The binder, a nanobody, covered a mixed surface on a toluene tolerance protein from unclassified Gammaproteobacteria. Two helical stretches formed one side of the site, and strands and loops the other, with hydrophobic patches lying among polar and positively charged side chains. Every structure and binding effect described here was inferred by computation, and none was observed in an experiment.

Target sequence: MVYSTCPLADDTAAVAVIEKFHDSLINIMQNADSLQFQGRYDTLAPVLESSFDTPLISQVILSRYWSELSEEQQKQFVDLFKRLSISTYASRFDSYSGDSFKTTSVEALKKGRLLIKTELTRQNDKPVKFDYLVHQHAGKWYIISVIADGINDLSLKRAEYAAIINDKGFTNLVNEIENKIKELSGSSTNI

Starting nanobody: QVQLVESGGGLVQAGGSLRLSCAASESLDDIDFVGWFRQAPGPEREFVATIFLEFGTTYYRNSVKGRFTISRDNAKNTVYLQMNNMKPEDTAVYYCAAAVFVTGGKRYFREYWGQGTQVTVSS

This is the structural model for those sequences.
Amino acid sequence: MVYSTCPLADDTAAVAVIEKFHDSLINIMQNADSLQFQGRYDTLAPVLESSFDTPLISQVILSRYWSELSEEQQKQFVDLFKRLSISTYASRFDSYSGDSFKTTSVEALKKGRLLIKTELTRQNDKPVKFDYLVHQHAGKWYIISVIADGINDLSLKRAEYAAIINDKGFTNLVNEIENKIKELSGSSTNI
Amino acid sequence: QVQLVESGGGLVQAGGSLRLSCAASESLDDIDFVGWFRQAPGPEREFVATIFLEFGTTYYRNSVKGRFTISRDNAKNTVYLQMNNMKPEDTAVYYCAAAVFVTGGKRYFREYWGQGTQVTVSS
């Protein structure tokens, strides 16, 4: 059988990671009021941990500063960035009006990576593109970048955090991220 | 291993233009990010611009946005920084940096730097 019209077996596993992540987003949207922010956070946390390569993402976004951190600081940042990521999705995906995701294509990239293109359809708005750069680590597929409506999160965070560390240092970056997490939860700015 | 050679620096009048080049010893297909950084006397090295080569996405320091453009020529394994409407505060040594991700059994990040090229903007 020729597979020219079907995904390869490795493509199928990678798409399954994305679709599991999307199912969890739909779940928290459909149950947003009963879950509240903390319930949405707790529901998403295990899915994001299994879907994103947060250790690699952290190294990429801290750039040359990563190797200057102690092991304790490195672990601190990985945890902090994981919490920021979960909080961001829990904050943004807080209502449901018939939202659905669809995988539109899978493109093979260099270095064994895939670009998985998807769309979020919302009843009263234009579709939103959610494209995922994924790679394999230890035989499993992980997300290393999200491109939402043309904004590459990995590149943006890399540029933003390098500037903050350069200008204000690592401790200040940690504090800014902690403040953002509080803001997303509604605890420090508008609760 | 990636070796980087910057060129195109020099003296320019305020309002003028320069184009910096960063030639890589490896194919750009093997590099994930290229960025430009600069260092004026006294302050630490600051971010200027970056390109994620897989997608061509670019980001700029706010003070150069609209004036500077990062671009690439894959055939020459070269990344450029076009600097327009230059100001005295753009005076610095400019460095390019390449970042490469290594995947597999271990995660790590490698960054390679050029030797720098002087840019001086006279008022």

Residues are numbered sequentially along each chain, without an antibody numbering scheme. Each candidate was made from the best design so far, called the parent, and compared with it.

## Candidate 1: position 101

The first replacement was phenylalanine 101 to tyrosine, in the binder's CDR3. According to the prediction, this variant bound far worse than the parent. Phe101 had rested against the target's Val60 and Arg113, whereas the variant could not be placed reliably on the target. Tyrosine adds only a hydroxyl, so that group may have lacked room or a hydrogen-bonding partner.

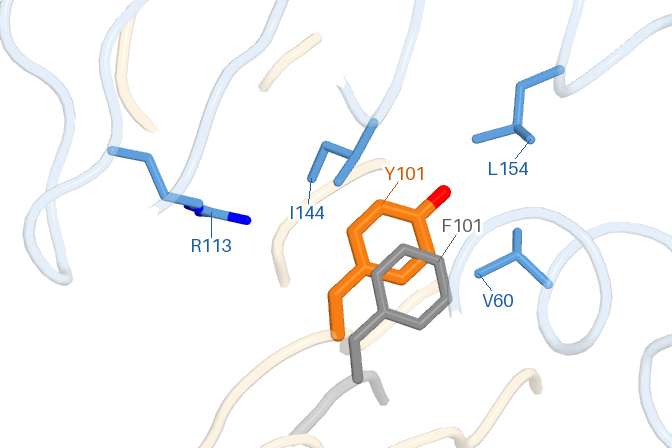
Phenylalanine 101 to tyrosine near target Val60, Arg113, Ile144 and Leu154, with the old side chain gray, the new one orange and target residues blue. Dashes in these pictures mark polar contacts in a single prediction; some don't hold up in repeat predictions, and the text doesn't count them.

## Candidate 2: position 111

With glutamate 111 to tyrosine, also in CDR3, predicted binding dropped sharply. Glu111 had hydrogen-bonded to the target's Ser63 and the backbone of Arg64, lain against Arg64, and formed a salt bridge with Arg158. The variant yielded no dependable pose. A bulky, neutral ring was probably a poor substitute for a carboxylate between two arginines.

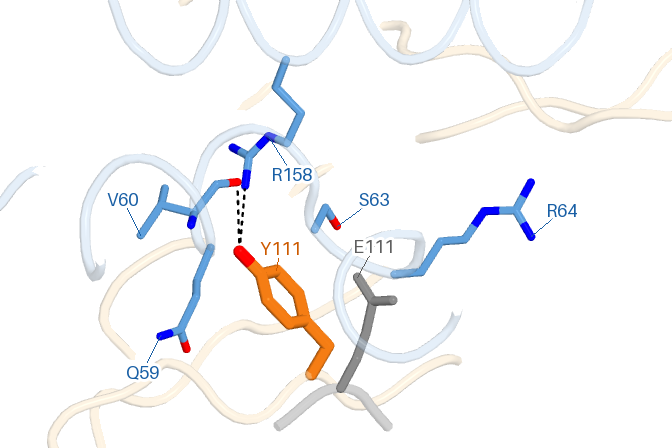
Glutamate 111 to tyrosine, shown with target Ser63, Arg64 and Arg158.

## Candidate 3: position 52

Phenylalanine 52 to aspartate, in CDR2, enhanced the computed binding. The ring had packed against the target's Leu133, Asn152 and Leu154, while the aspartate hydrogen-bonded to Asn152 and Ser155. Elsewhere, binder Thr57 lost contact with target Asn152, and binder Arg107 with target Leu56. Giving up hydrophobic packing is often costly, but here a short carboxylate seemed to suit the neighboring amide and hydroxyl better. This candidate became the parent.

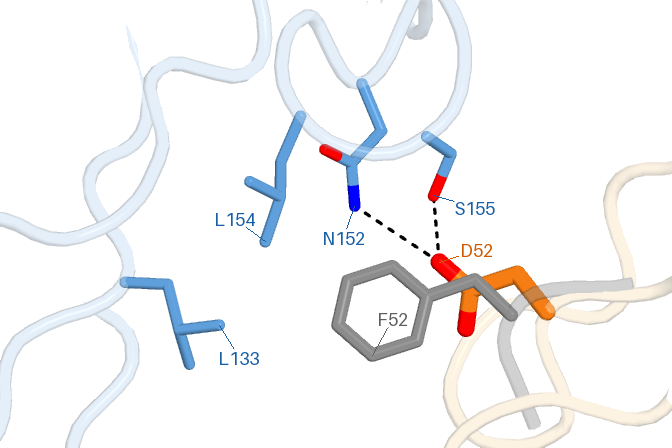
Phenylalanine 52 to aspartate beside target Leu133, Asn152, Leu154 and Ser155.

## Candidate 4: positions 54, 107 and 111

This candidate combined glutamate 54 to aspartate in CDR2 with arginine 107 to tyrosine and glutamate 111 to leucine in CDR3. Its modelled interaction lost a great deal of strength against the parent, and no trustworthy pose emerged.

In the parent, Glu54 had touched the target's Leu109 and formed a salt bridge with Lys110, Arg107 had held no stable contact, and Glu111 had engaged Ser63, Arg64 and Arg158. Removing Glu111 again was a plausible cause, although the shorter acid at 54 or the ring at 107 could have contributed.

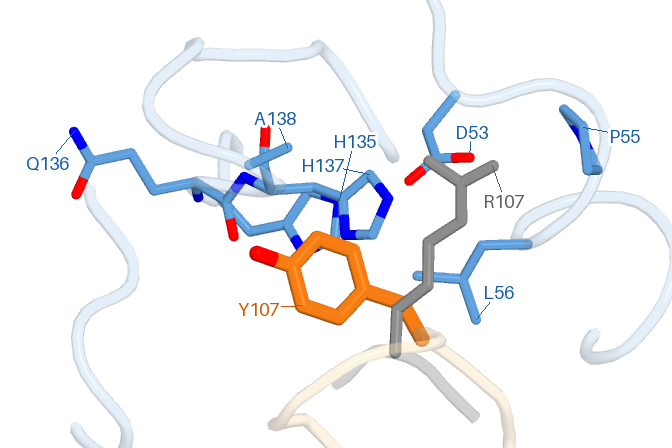
Arginine 107 to tyrosine, with the variant laid onto the parent's pose near target Asp53, Pro55, Leu56 and His137.

## Candidate 5: position 107

The variant carrying arginine 107 to lysine was predicted to bind worse than the parent. The arginine had lacked a steady partner, and the lysine only grazed the target's Gln59. Both side chains are positive, and these sparse contacts did not explain the loss.

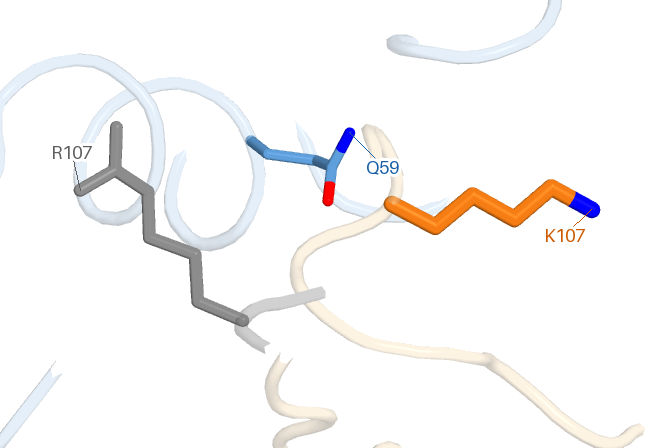
Arginine 107 to lysine near target Gln59, with the parent laid onto the new pose.

## Candidate 6: positions 55, 57 and 101

With phenylalanine 55 to leucine and threonine 57 to serine in CDR2, plus phenylalanine 101 to isoleucine in CDR3, predicted binding rose.

Position 55 shifted its packing from the target's Leu115 to Ile147. Thr57 had merely brushed Ser155, whereas Ser57 lay against Asn152 and hydrogen-bonded to it. Phe101 had contacted Val60, Arg113 and Leu154, while Ile101 settled on the helical pair Leu56 and Val60. Binder Glu54 also gained a salt bridge with target Arg113, and binder Phe33 lost contact with target Ser155.

Smaller aliphatic groups may have fitted the hydrophobic patches better than rings, and the new polar contacts may have helped, but no replacement could be credited alone. All three were carried forward.

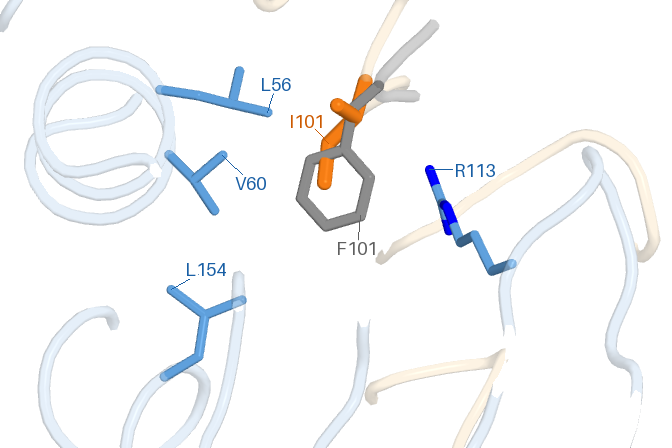
Phenylalanine 101 to isoleucine among target Leu56, Val60, Arg113 and Leu154.

## Candidate 7: position 100

Valine 100 to isoleucine, in CDR3, left the computed binding about the same. Both side chains made only glancing contact with the target's Lys111, so the extra carbon apparently found little to pack against. The parent was retained.

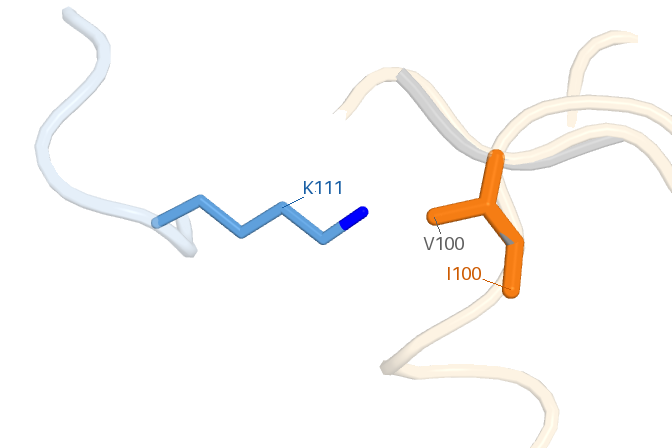
Valine 100 to isoleucine near target Lys111.

## Candidate 8: positions 52, 55 and 103

The replacements were aspartate 52 to phenylalanine, leucine 55 to methionine and, in CDR3, threonine 103 to arginine. The modelled interaction lost strength against the parent.

Phe52 recovered its packing on the target's Leu133, Asn152 and Leu154 but gave up the hydrogen bonds to Asn152 and Ser155. Met55 reached Leu115 and Leu133 as well as Ile147. Arg103 exchanged the threonine's contact with His135 for hydrogen bonds to the backbones of Lys111 and Gln136, and binder Phe33 touched target Ser155 again. A broader set of contacts thus did not make a better design. Losing Asp52 was a likely contributor, given candidate 3, though the other replacements were never tested alone.

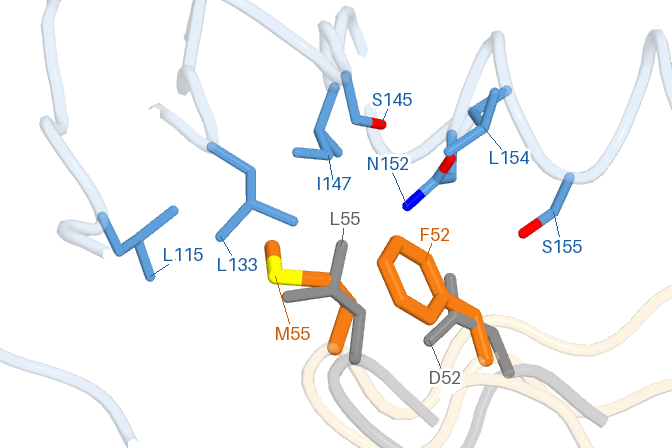
Leucine 55 to methionine and aspartate 52 to phenylalanine, with target Leu115, Leu133, Ile147, Asn152, Leu154 and Ser155.

## Candidate 9: positions 59, 103 and 109

Tyrosine 59 to alanine in CDR2 came together with threonine 103 to glycine and phenylalanine 109 to glutamine in CDR3. According to the prediction, this variant bound worse than the parent.

Ala59 kept the tyrosine's contact with the target's Leu156 and added Ser155, while Gly103 lost the contact with His135. Phe109 had covered Val60, Ser63 and Arg158, but Gln109 offered only a hydrogen bond to Arg158. Binder Phe47 gained packing on target Ala162. Removing two rings probably reduced the buried surface, and glycine may have loosened the loop, but these effects could not be separated.

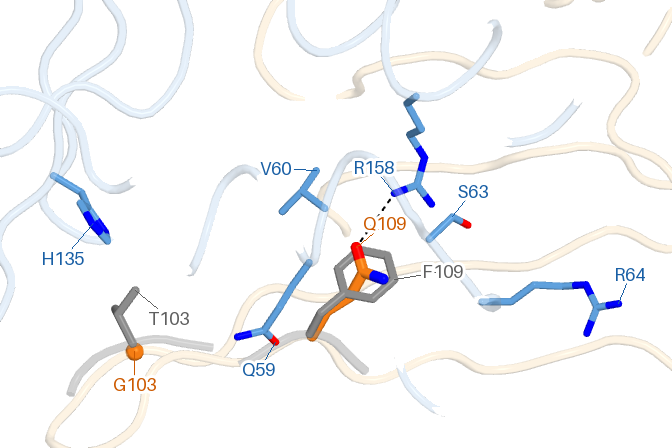
Phenylalanine 109 to glutamine and threonine 103 to glycine, with target Val60, Ser63, His135 and Arg158.

## Candidate 10: position 30

Given aspartate 30 to serine, in CDR1, predicted binding stayed roughly level. Both residues hydrogen-bonded to the target's Lys111 through their own backbone, which probably explains why the side chain mattered little. Binder Glu111 lost its hydrogen bond to the backbone of target Arg64 without evident cost. The parent was unchanged.

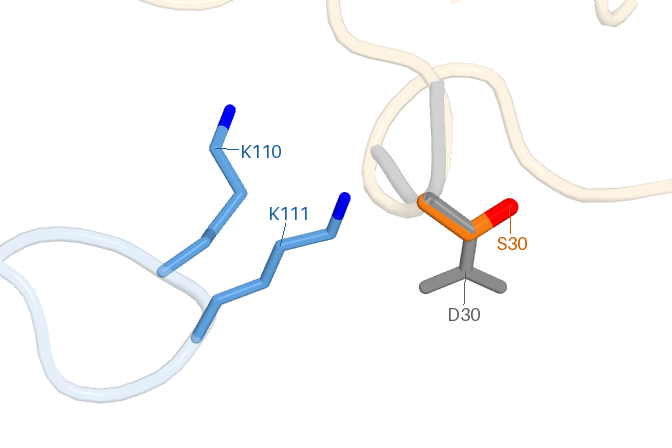
Aspartate 30 to serine beside target Lys110 and Lys111.

## Candidate 11: position 99

Alanine 99 to leucine, in CDR3, greatly enhanced the computed binding. The alanine had scarcely reached the target's Arg158, whereas the leucine packed against Ser63.

Other contacts shifted too. Binder Phe33 regained target Ser155, and framework Phe47 gained packing on Ala162 and a backbone hydrogen bond to Asn166. Binder Arg107 lost its interactions with target Asp53 and His137, which had been present in this parent. The leucine may have filled an empty space and reseated the nanobody against the helices. This candidate became the parent.

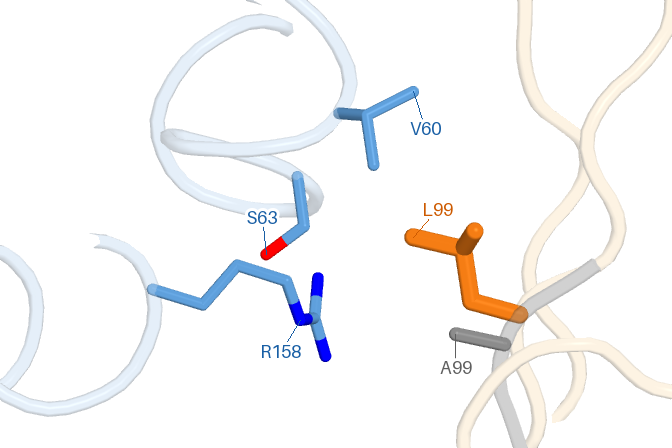
Alanine 99 to leucine among target Val60, Ser63 and Arg158.

## Candidate 12: position 111

With glutamate 111 to proline, the modelled interaction was far weaker than the parent's. By now the glutamate only packed against the target's Arg64, yet the variant had no reliable pose. Proline removes the negative charge and constrains the backbone, and either could have mattered. Since tyrosine had also fared badly here, rigidity was unlikely to be the whole lesson of this position.

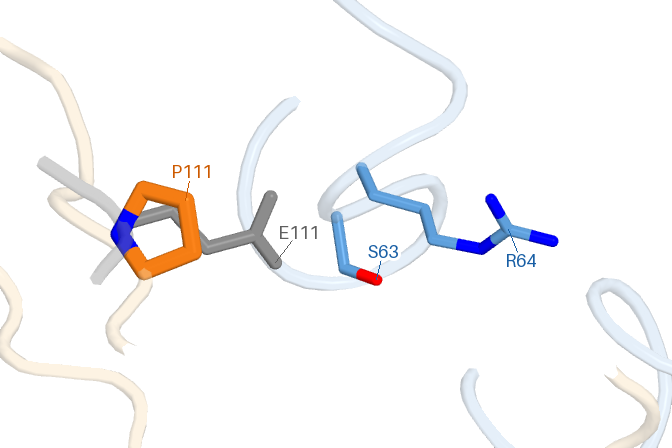
Glutamate 111 to proline next to target Ser63 and Arg64.

## Candidate 13: position 109

The variant with phenylalanine 109 to serine was predicted to bind far worse than the parent. The ring had lain across the target's Gln59, Ser63 and Trp66, while the serine made only a backbone hydrogen bond to Gln59.

Binder Leu99 picked up target Val60 and Arg158, and binder Arg107 touched target Asp53. However, the binder's Thr103, Lys106 and Arg107 lost their respective contacts with His137, Gln59 and Ser67. The ring probably both covered the helix and steadied the surrounding loop.

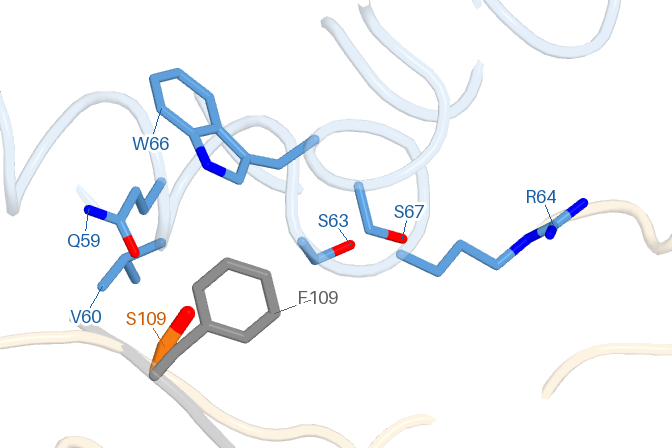
Phenylalanine 109 to serine, shown with target Gln59, Ser63, Trp66 and Ser67.

## Candidate 14: positions 100, 107 and 109

With valine 100 to tryptophan, arginine 107 to glutamine and phenylalanine 109 to tyrosine, predicted binding stayed about level.

Val100 had skimmed the target's Lys111, and Trp100 found no lasting contact. Gln107 gave up the arginine's hydrogen bond to Ser67 and only brushed Gln59. Tyr109 preserved the packing on Gln59, Ser63 and Trp66 and added a hydrogen bond to the backbone of Ser63. Keeping a ring at 109 seemed sufficient, although small gains and losses could have cancelled. The parent was kept.

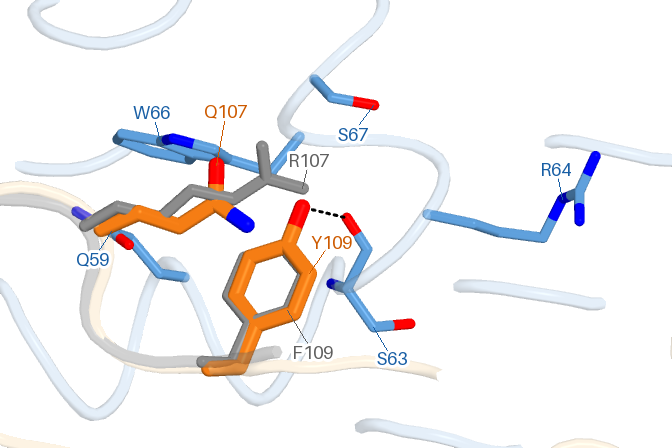
Phenylalanine 109 to tyrosine and arginine 107 to glutamine, with target Gln59, Ser63, Trp66 and Ser67.

## Candidate 15: position 99

Leucine 99 to phenylalanine greatly diminished the computed binding. The ring packed against the target's Arg158 instead of Ser63. Binder Phe109 gained target Val60, but the binder's Phe33 lost Ser155, Phe47 lost its hydrogen bond to Asn166, and Thr103 lost His137. Two of those contacts had arrived with Leu99, suggesting that alanine underfilled this space while phenylalanine was too large or the wrong shape.

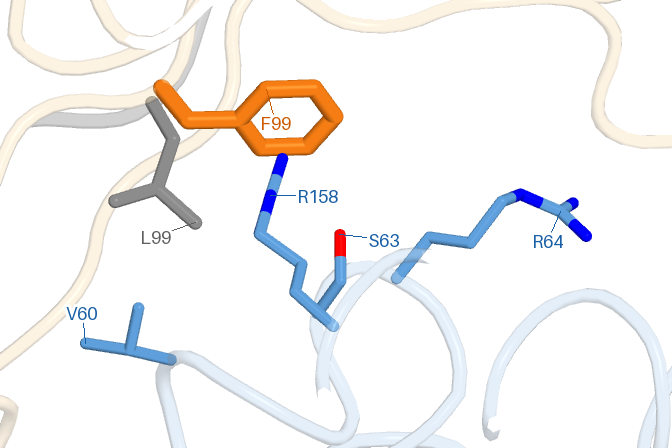
Leucine 99 to phenylalanine among target Val60, Ser63, Arg64 and Arg158.

## The resulting design

Candidate 11 was the best overall, with a confidently modelled interface and far better predicted binding than the starting nanobody. It carried Asp52, Leu55, Ser57, Leu99 and Ile101.

Final nanobody: QVQLVESGGGLVQAGGSLRLSCAASESLDDIDFVGWFRQAPGPEREFVATIDLELGSTYYRNSVKGRFTISRDNAKNTVYLQMNNMKPEDTAVYYCAALVIVTGGKRYFREYWGQGTQVTVSS

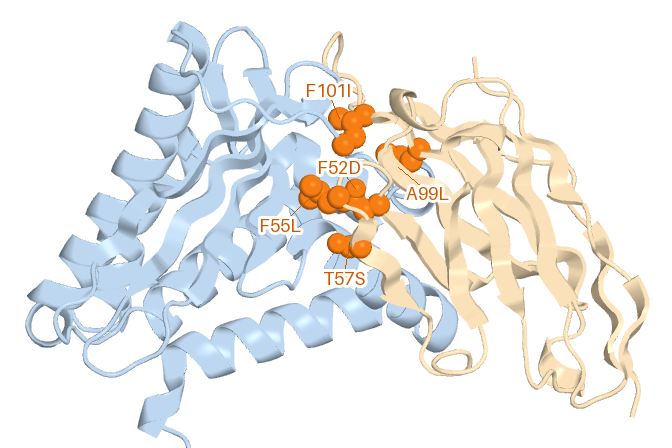
The whole final complex, with the target pale blue, the binder pale orange and side chains that differ from the start as orange spheres.

Against the target's helices, the predictions favored a medium aliphatic side chain at binder position 99, an aromatic ring at 109 over Gln59, Ser63 and Trp66, and glutamate at 111 beside Arg64. In CDR2 they favored aspartate at 52, bonded to target Asn152 and Ser155. Leu55 on target Leu115 and Ile147, Ser57 on Asn152, and Ile101 on Leu56 and Val60 were supported only as a group.

The binder's Asp29, Asp32 and Glu54 complemented the target's Lys110, Lys111 and Arg113, while Phe33, Phe47, Tyr59 and Tyr108 supplied aromatic packing, though none of these was tested alone. Positions 30 and 100 appeared tolerant. The predictions argued against phenylalanine at 52 or 99, tyrosine at 101, lysine at 107, a small polar residue at 109, and every substitute tried for Glu111.